# Reading a minibinder's interface with Surface-adhesin protein E-like protein

An arginine on one of the target's strands stands out at this site, meeting both acidic and aromatic side chains of a 92-residue minibinder. The target is a Surface-adhesin protein E-like domain-containing protein from Pasteurellaceae.

Target sequence: MKKLLFVIIGLALSACSTPSQTKDEGVALTPPQKTEKGFIRLSPKSQYYVDGSSIWVDSEKKNLINFDTVINLHRGHHIYTEATDKVSRSIRQHKVLDCQTYRLTHIDSYIYSDFWGQGLVFMPKKQANRSVFLREGSSLGTIGQILCANYYKN

Starting binder: MKKKNSKLYELEKIKDDDRIKLDFFVETSDGDYVFYEIDLFRVDDKTWLAFLLRWDEDSEVIIMSGKVDEDEVEEAIEYFKKIIKEEVKKYE

The two are predicted to dock like this:
């Protein structure tokens, strides 16, 4: 009698109650504790950095400061088809700061096999921008003020 | 005076065969903005790499990530939307 009730409810339905948010949870990573030379940590809440060596200004658009941010990942996934032993370890993002408006635009994201935005790269074919106006007192706002003072001579 | 509205706005940024990107934002009761993003990168014919992230002018945090089979992409997106909706409630 009790077995008949289990058949009706079905343990298979109970097994399907496991969250299926992702099929592959990947490889747990330990991001480096020591900040790499030339990098500036932006947030104690995350592994989020500016790559100080990535800064450049287009000679035709002198108000636009280009630089990269890097996120060191806590979880990596096998996504490199030509190097199946490699996992994603960091995301490098190209940012553009307009020193006239303090608008920061996120241009691209590239997924790297080594920490600090290094190693093999997975480059998406399509990009889409997102923007924020930097606020005084924010971490990126402070970096923005420093970048504009050093690279934008107005 | 009762402030309960933290409206979640959604923008489809990319939806094609190689990339799916959905942006969300909510205005907090303090007048600040918090952003969420569901970002899927096609790895091969069968597999996507999916991210759920939260960002603002101070931080960018990967909330969840994983590989997702082609036939489960819509289910994964809906699951990530559920997580975003749960997080948005804390701004009410």
């Amino acid at each position: 009698m009790k077995k008949l009730l289990f058949v009706i409810i079905g343990l298979a339905l109970s097994a399907c109650s496991t969250p299926s948010q992702t099929k592959d949870e990947g490889v747990a990573l330990t991001p480096p504790q020591k900040t790499e030379k030339g990098f500036i940590r932006l947030s104690p809440k995350s592994q989020y950095y500016v790559d100080g060596s990535s800064i450049w200004v287009d000679s035709e658009k002198k108000n636009l400061i280009n630089f990269d941010t890097v996120i060191n990942l806590h979880r990596g996934h096998h996504i490199y088809t030509e190097a199946t032993d490699k996992v994603s370890r960091s995301i490098r993002q190209h940012k553009v700061l307009d020193c006239q408006t303090y608008r920061l635009t996120h241009i691209d994201s590239y997924i790297y096999s080594d920490f600090w935005g290094q190693g093999l790269v997975f480059m998406p074919k399509k990009q889409a921008n997102r923007s924020v106006f930097l606020r005084e007192g924010s971490s990126l706002g402070t970096i923005g003020q420093i970048l504009c003072a050093n690279y934008y001579k107005n | 005076m009762k402030k309960k509205n933290s409206k979640l706005y959604e923008l489809e940024k990319i939806k094609d065969d190689d990339r799916i990107k959905l942006d969300f934002f909510v205005e907090t009761s303090d007048g600040d903005y918090v952003f969420y993003e569901i970002d899927l990168f096609r790895v091969d014919d069968k597999t996507w790499l999916a991210f759920l992230l939260r960002w603002d002018e101070d931080s960018e945090v990967i909330i969840m990530s994983g590989k997702v089979d082609e036939d489960e992409v819509e289910e994964a997106i809906e699951y990530f939307k559920k997580i975003i909706k749960e997080e948005v409630k804390k701004y009410e």

All structures and outcomes here are a model's predictions, plausible but untested by experiment. Each mutant is compared with the template, the best design so far, and every change is made in the binder.

## The binder's loop and the target's arginines

Q: Is Ser59 to Ile an improvement over the template?

A: No, it is a predicted step backward. Ser59, in a loop, only grazes target Ser43, Ser46 and Tyr48. Isoleucine rests against Ser43 and Tyr48, but the binder moves and its Glu37 loses a salt bridge to target Arg130. The added bulk may cost more elsewhere than it earns locally.

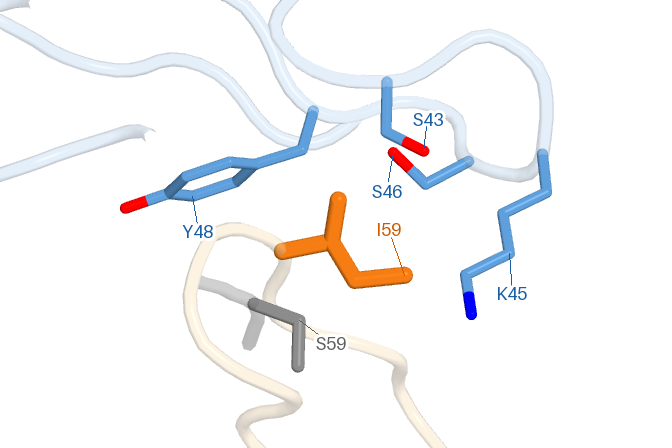
Ser59 to Ile beside target Ser43, Ser46 and Tyr48, with the old side chain gray, the new one orange and target residues blue. In every panel, a dashed line is a polar contact in that particular model; the description keeps to bonds found in a majority of the models.

Q: How does Glu57 to Lys alter the interaction?

A: The predicted interaction is greatly diminished. In the same loop, Glu57 lies against target Val132, Arg135 and Ser138 and forms a salt bridge with Arg135. The mutant cannot be placed reliably, plausibly because lysine and arginine repel.

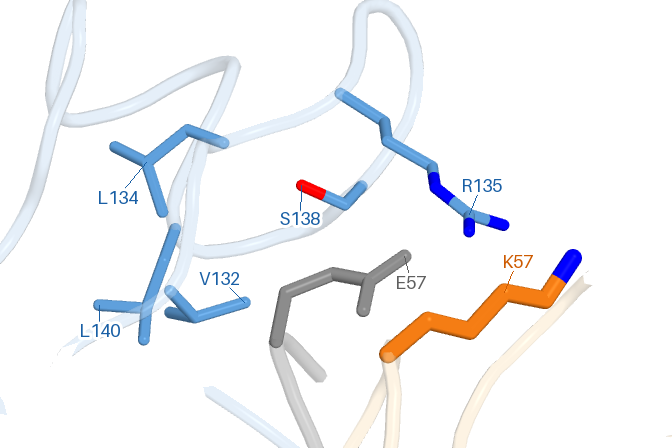
Glu57 to Lys, laid onto the template's pose, near target Val132, Arg135 and Ser138.

Q: What does Glu37 to Asp do to binding?

A: Decline, as modelled. Either acid on strand 3 pairs with target Arg130, but with aspartate the binder shifts and its Glu60 loses salt bridges to target Lys95 and Arg130. The shorter reach may disturb this charge network.

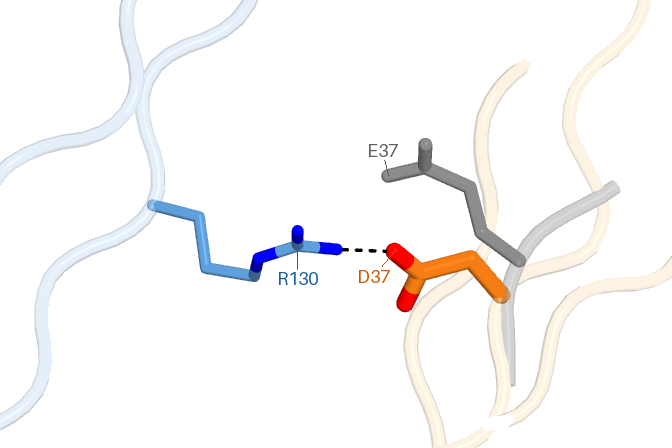
Glu37 to Asp beside target Arg130.

## The flanks of the sheet

Q: How would binding shift with Arg19 to Met?

A: It is predicted to weaken. Arg19, on strand 2, touches target Pro124 and hydrogen-bonds to the Lys126 backbone. Methionine contacts Lys126 and Gln127, but its side chain cannot donate that bond, which likely contributes to the loss.

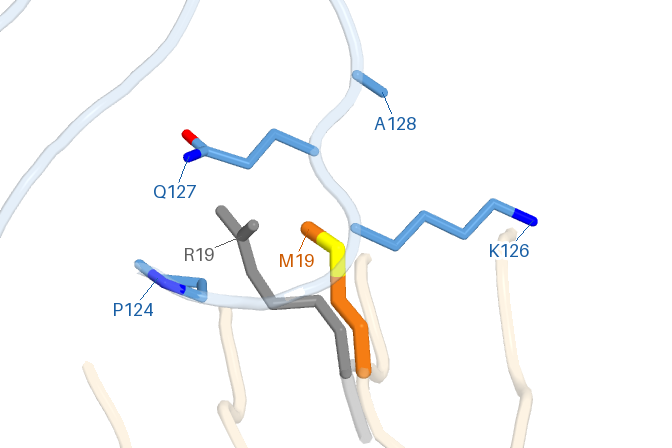
Arg19 to Met near target Pro124, Lys126 and Gln127.

Q: Do Asp32 to Leu, Arg42 to Glu and Glu72 to Leu together improve on the template?

A: No, they are a large predicted step backward. On strand 3, Leu32 gains contact with target Arg135, while position 42 still only brushes Phe122. Loop position 72 trades a salt bridge with target Lys23 for contact with Lys3, and binder Asp69 also loses Lys23. Those lost pairings may matter, but no single change can be blamed.

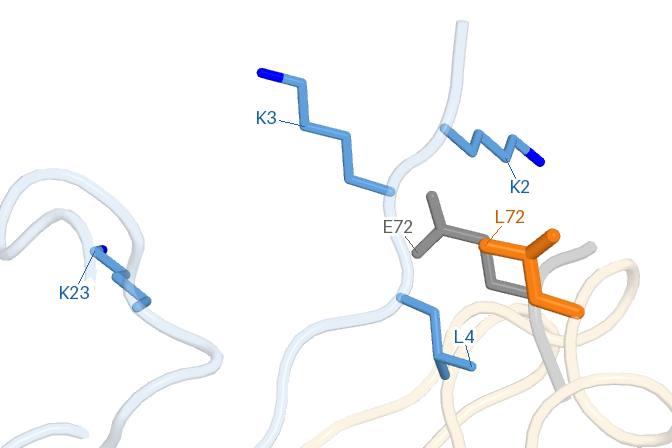
Glu72 to Leu near target Lys3 and Lys23.

Q: What effect does Lys21 to Glu have on the interaction?

A: The modelled interaction is diminished. Both side chains on strand 2 merely skim target Ala128. The binder moves and its Asp69 loses target Lys23, but the local contacts do not explain why.

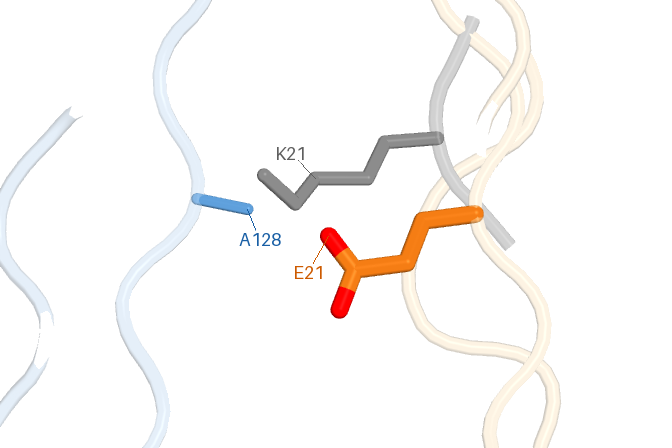
Lys21 to Glu beside target Ala128.

Q: What verdict describes the effect of Asp18 to Tyr, Val43 to Leu and Gly66 to Ala?

A: Improvement, by prediction. Tyr18, in a loop, keeps contact with target Lys125 without the old salt bridge. Leu43, on strand 3, retains target Ile79 and also reaches Phe122. On strand 5, Gly66 hardly meets target His77, whereas alanine contacts Val7 in the repositioned complex. Broader nonpolar contact may explain the gain, though the credit cannot be divided. This mutant becomes the template.

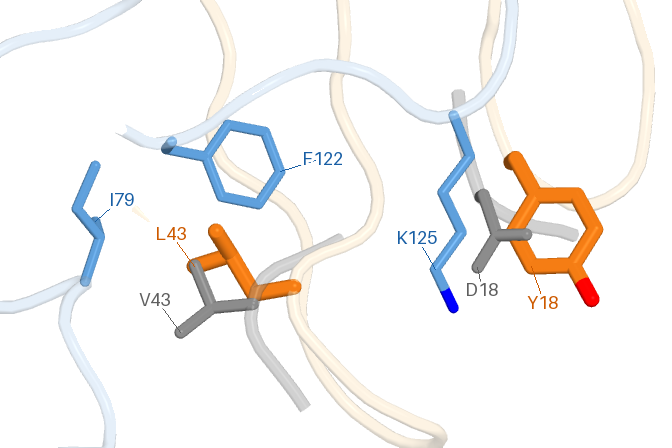
Val43 to Leu and Asp18 to Tyr with target Ile79, Phe122 and Lys125.

## Around target Arg135

Q: How would binding respond to Glu57 to Tyr?

A: It is expected to strengthen. The salt bridge to target Arg135 gives way to tyrosine lying against that residue, and the backbone at 57 hydrogen-bonds to target Ser138 and the Leu140 backbone. Binder Asp58 adds contact and a hydrogen bond with target Ser139. Aromatic rings pair well with arginine, so this position seems to need a compatible partner, though not necessarily an acid. The change joins the template.

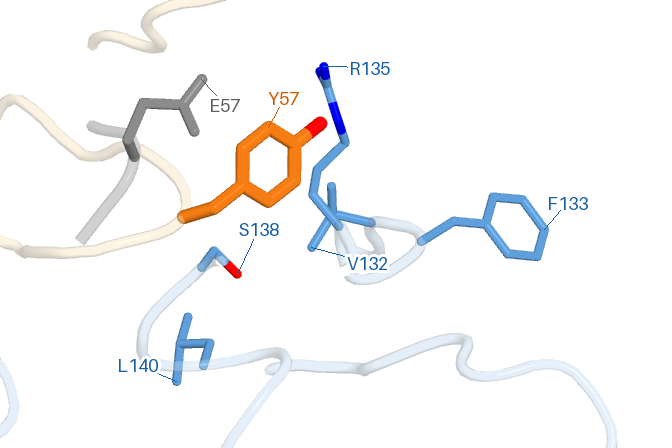
Glu57 to Tyr among target Arg135, Ser138 and Leu140.

Q: Is the mutant with Lys21 to Gln, Asp32 to Glu and Asp69 to Lys an improvement?

A: No, it is predicted to be on par, and the template stays. Gln21 removes a positive charge near target Arg130 but loosens contact with Ala128. Glu32 preserves the salt bridge to target Arg135 that Asp32 now makes. On strand 5, Asp69 has no steady partner and lysine just grazes target Thr22. Small gains and losses may cancel.

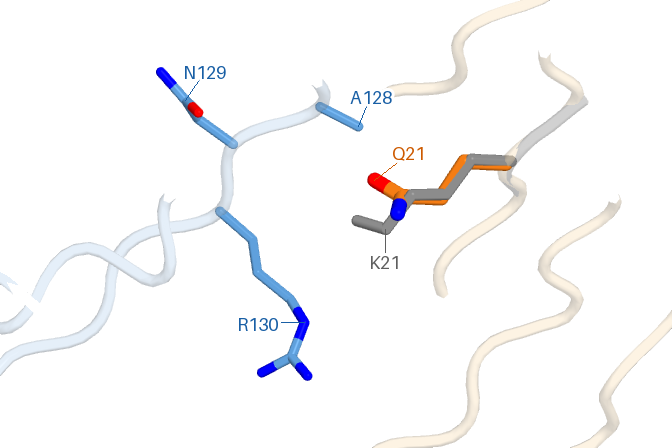
Lys21 to Gln near target Ala128, Asn129 and Arg130.

## The sheet's face and its surroundings

Q: How do Lys13 to Glu, Leu49 to Val and Phe80 to Trp alter the interaction?

A: The computed interaction is greatly diminished. Position 13, on strand 1, has no steady contact either way. Val49, on strand 4, still meets target His77 and Ile79, while Trp80, in the helix, loses phenylalanine's contact with target Phe6. A poorer nonpolar fit is plausible, but the changes are not separated.

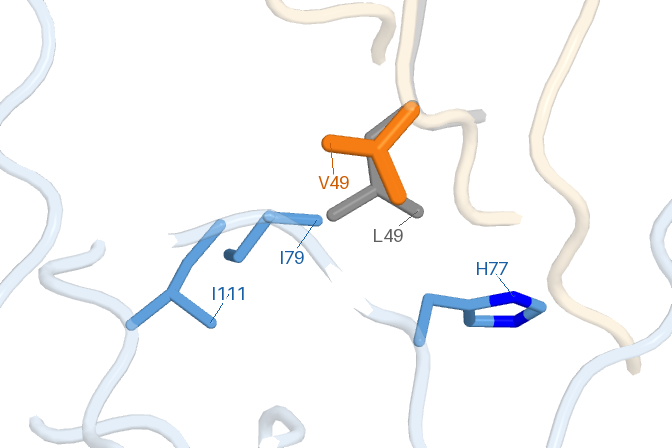
Leu49 to Val near target His77, Ile79 and Ile111.

Q: What follows from Phe41 to Leu?

A: Decline, in the model. Phe41, on strand 3, spans target Ile111, Phe122 and Pro124. Leucine misses Ile111, suggesting that this hydrophobic patch needs the ring's breadth.

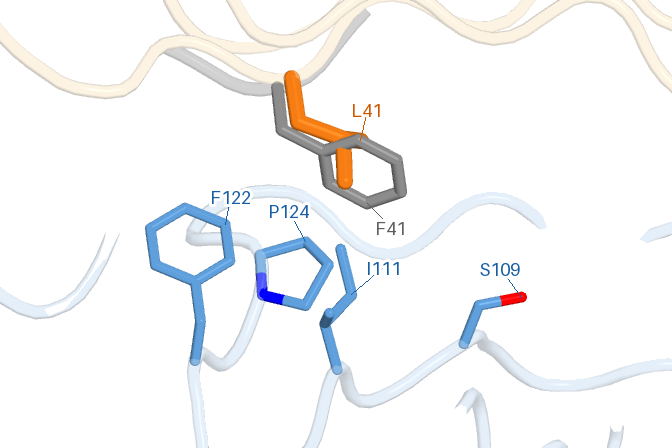
Phe41 to Leu with target Ile111, Phe122 and Pro124.

Q: How would binding shift with Arg19 to Gln, Leu43 to Met and Ala76 to Ile?

A: It is predicted to weaken. Gln19 loses the hydrogen bond to the target's Lys126 backbone, Met43 keeps Ile79 but loses Phe122, and Ile76, in the helix, lacks alanine's contact with target Phe6. Any of these could contribute, and the first echoes Arg19 to Met.

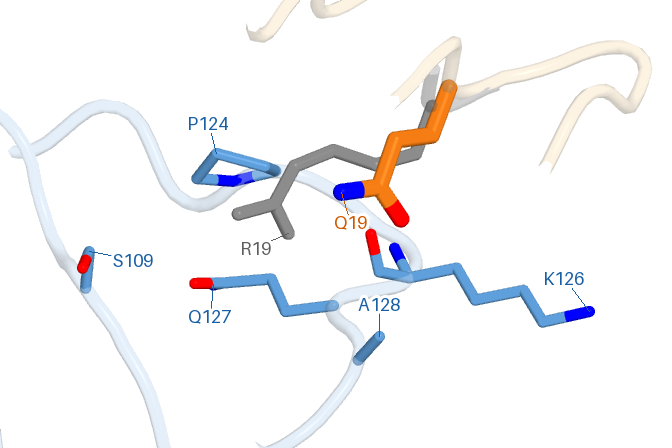
Arg19 to Gln near target Lys126, Gln127 and Ala128.

Q: Do Asp58 to Gly, Tyr79 to Pro and Phe80 to Gly improve on the template?

A: No, the model ranks them far below it. Gly58 gives up the loop's contacts with target Ser138 and Ser139, including its hydrogen bonds. Pro79 loses target Phe6 and Val7, and Gly80 loses Phe6. Proline and glycine also tend to destabilize helices, so several causes are possible.

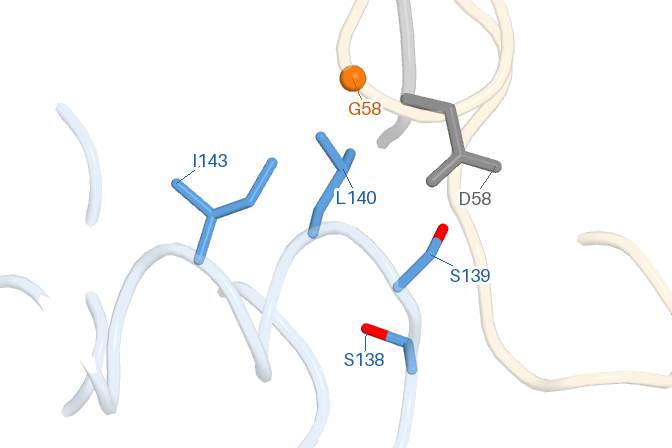
Asp58 to Gly near target Ser138, Ser139 and Leu140.

Q: What does Asp16 to Asn do to the interaction?

A: The predicted interaction is diminished. Asp16, on strand 1, lies against target Lys126, which asparagine only brushes. Binder Ile14 and Arg19 also lose their packing against that lysine. The negative charge may help hold it in place, even though the template shows no steady salt bridge there.

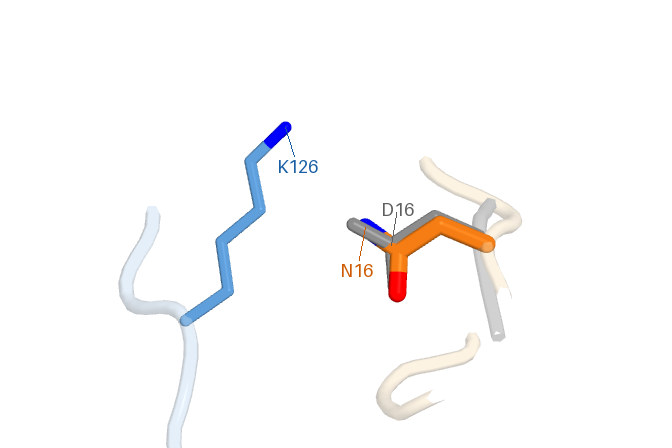
Asp16 to Asn beside target Lys126.

## Around target His77

Q: What word sums up Phe35 to Val, Leu49 to Ser and Glu72 to Gln?

A: Decline, and a steep one by prediction. Val35, on strand 3, loses target Val132. Ser49 loses target His77 and scarcely reaches Ile79, while position 72 has no steady contact before or after. The binder shifts, probably because nonpolar support is removed, though neither loss is isolated.

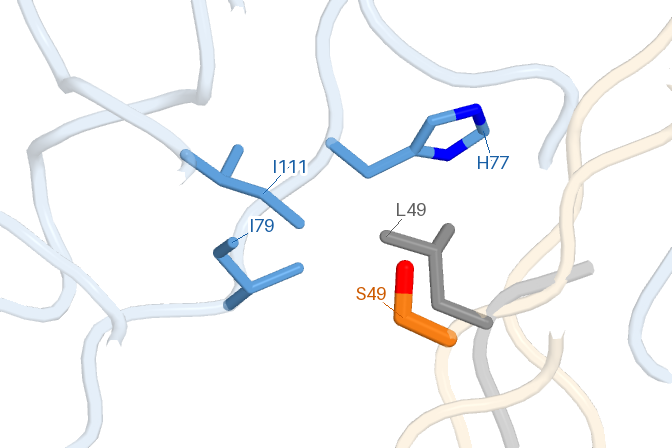
Leu49 to Ser near target His77 and Ile79.

Q: How would binding respond to Leu49 to Gly alone?

A: It is expected to weaken sharply. Leucine's contacts with target His77 and Ile79 vanish and the binder moves. Glycine likely leaves a gap and may also loosen the strand. This shows that position 49 matters by itself in the model, consistent with the valine and serine mutants.

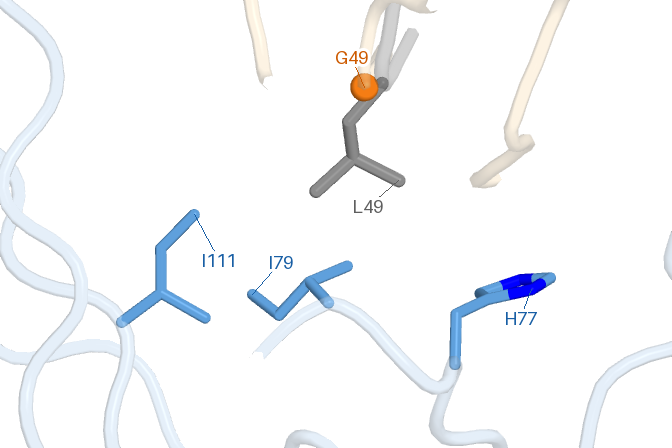
Leu49 to Gly near target His77 and Ile79.

Q: Are Arg42 to Ile, Lys67 to Arg and Glu75 to Arg an improvement?

A: No, they are a large predicted step backward. In the template, Arg42 skims target Phe122, Lys67 on strand 5 contacts His77 and hydrogen-bonds to the His78 backbone, and helix residue Glu75 touches target Lys3. The mutant has no reliable placement, so the cause is uncertain, although Arg75 could repel Lys3.

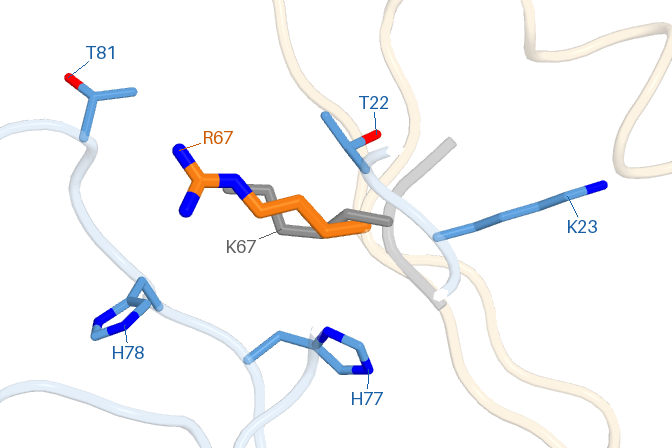
Lys67 to Arg near target His77 and His78.

## What the target wants

The best design carries Asp18 to Tyr, Val43 to Leu, Gly66 to Ala and Glu57 to Tyr. It ranks far above the start, with a confidently predicted interface.

Final binder: MKKKNSKLYELEKIKDDYRIKLDFFVETSDGDYVFYEIDLFRLDDKTWLAFLLRWDYDSEVIIMSAKVDEDEVEEAIEYFKKIIKEEVKKYE

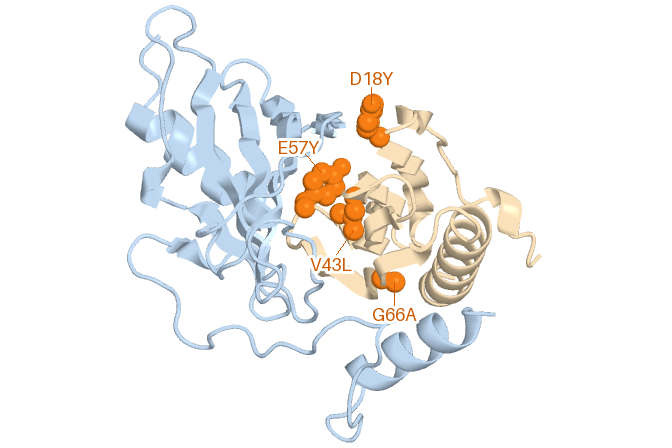
The final complex, with the target pale blue, the binder pale orange and side chains that differ from the start as orange spheres.

The predictions favor substantial nonpolar side chains across the binder's sheet: Phe41 over target Ile111, Phe122 and Pro124, and Leu49 against target His77 and Ile79. Binder Leu43, Phe35 and Phe51 extend this surface, and Tyr79 and Phe80 cover target Phe6, though none is tested alone.

Around that surface, they favor binder Tyr57 against target Arg135, the full reach of Glu37 toward target Arg130, and Asp16 and hydrogen-bonding Arg19 at target Lys126. Binder Asp58, Glu60 and Lys67 supply further polar contacts in the model.

They disfavor lysine at binder position 57, glutamate at 21, a bulky isoleucine at 59, and shrinking the side chains at 37, 41 or 49.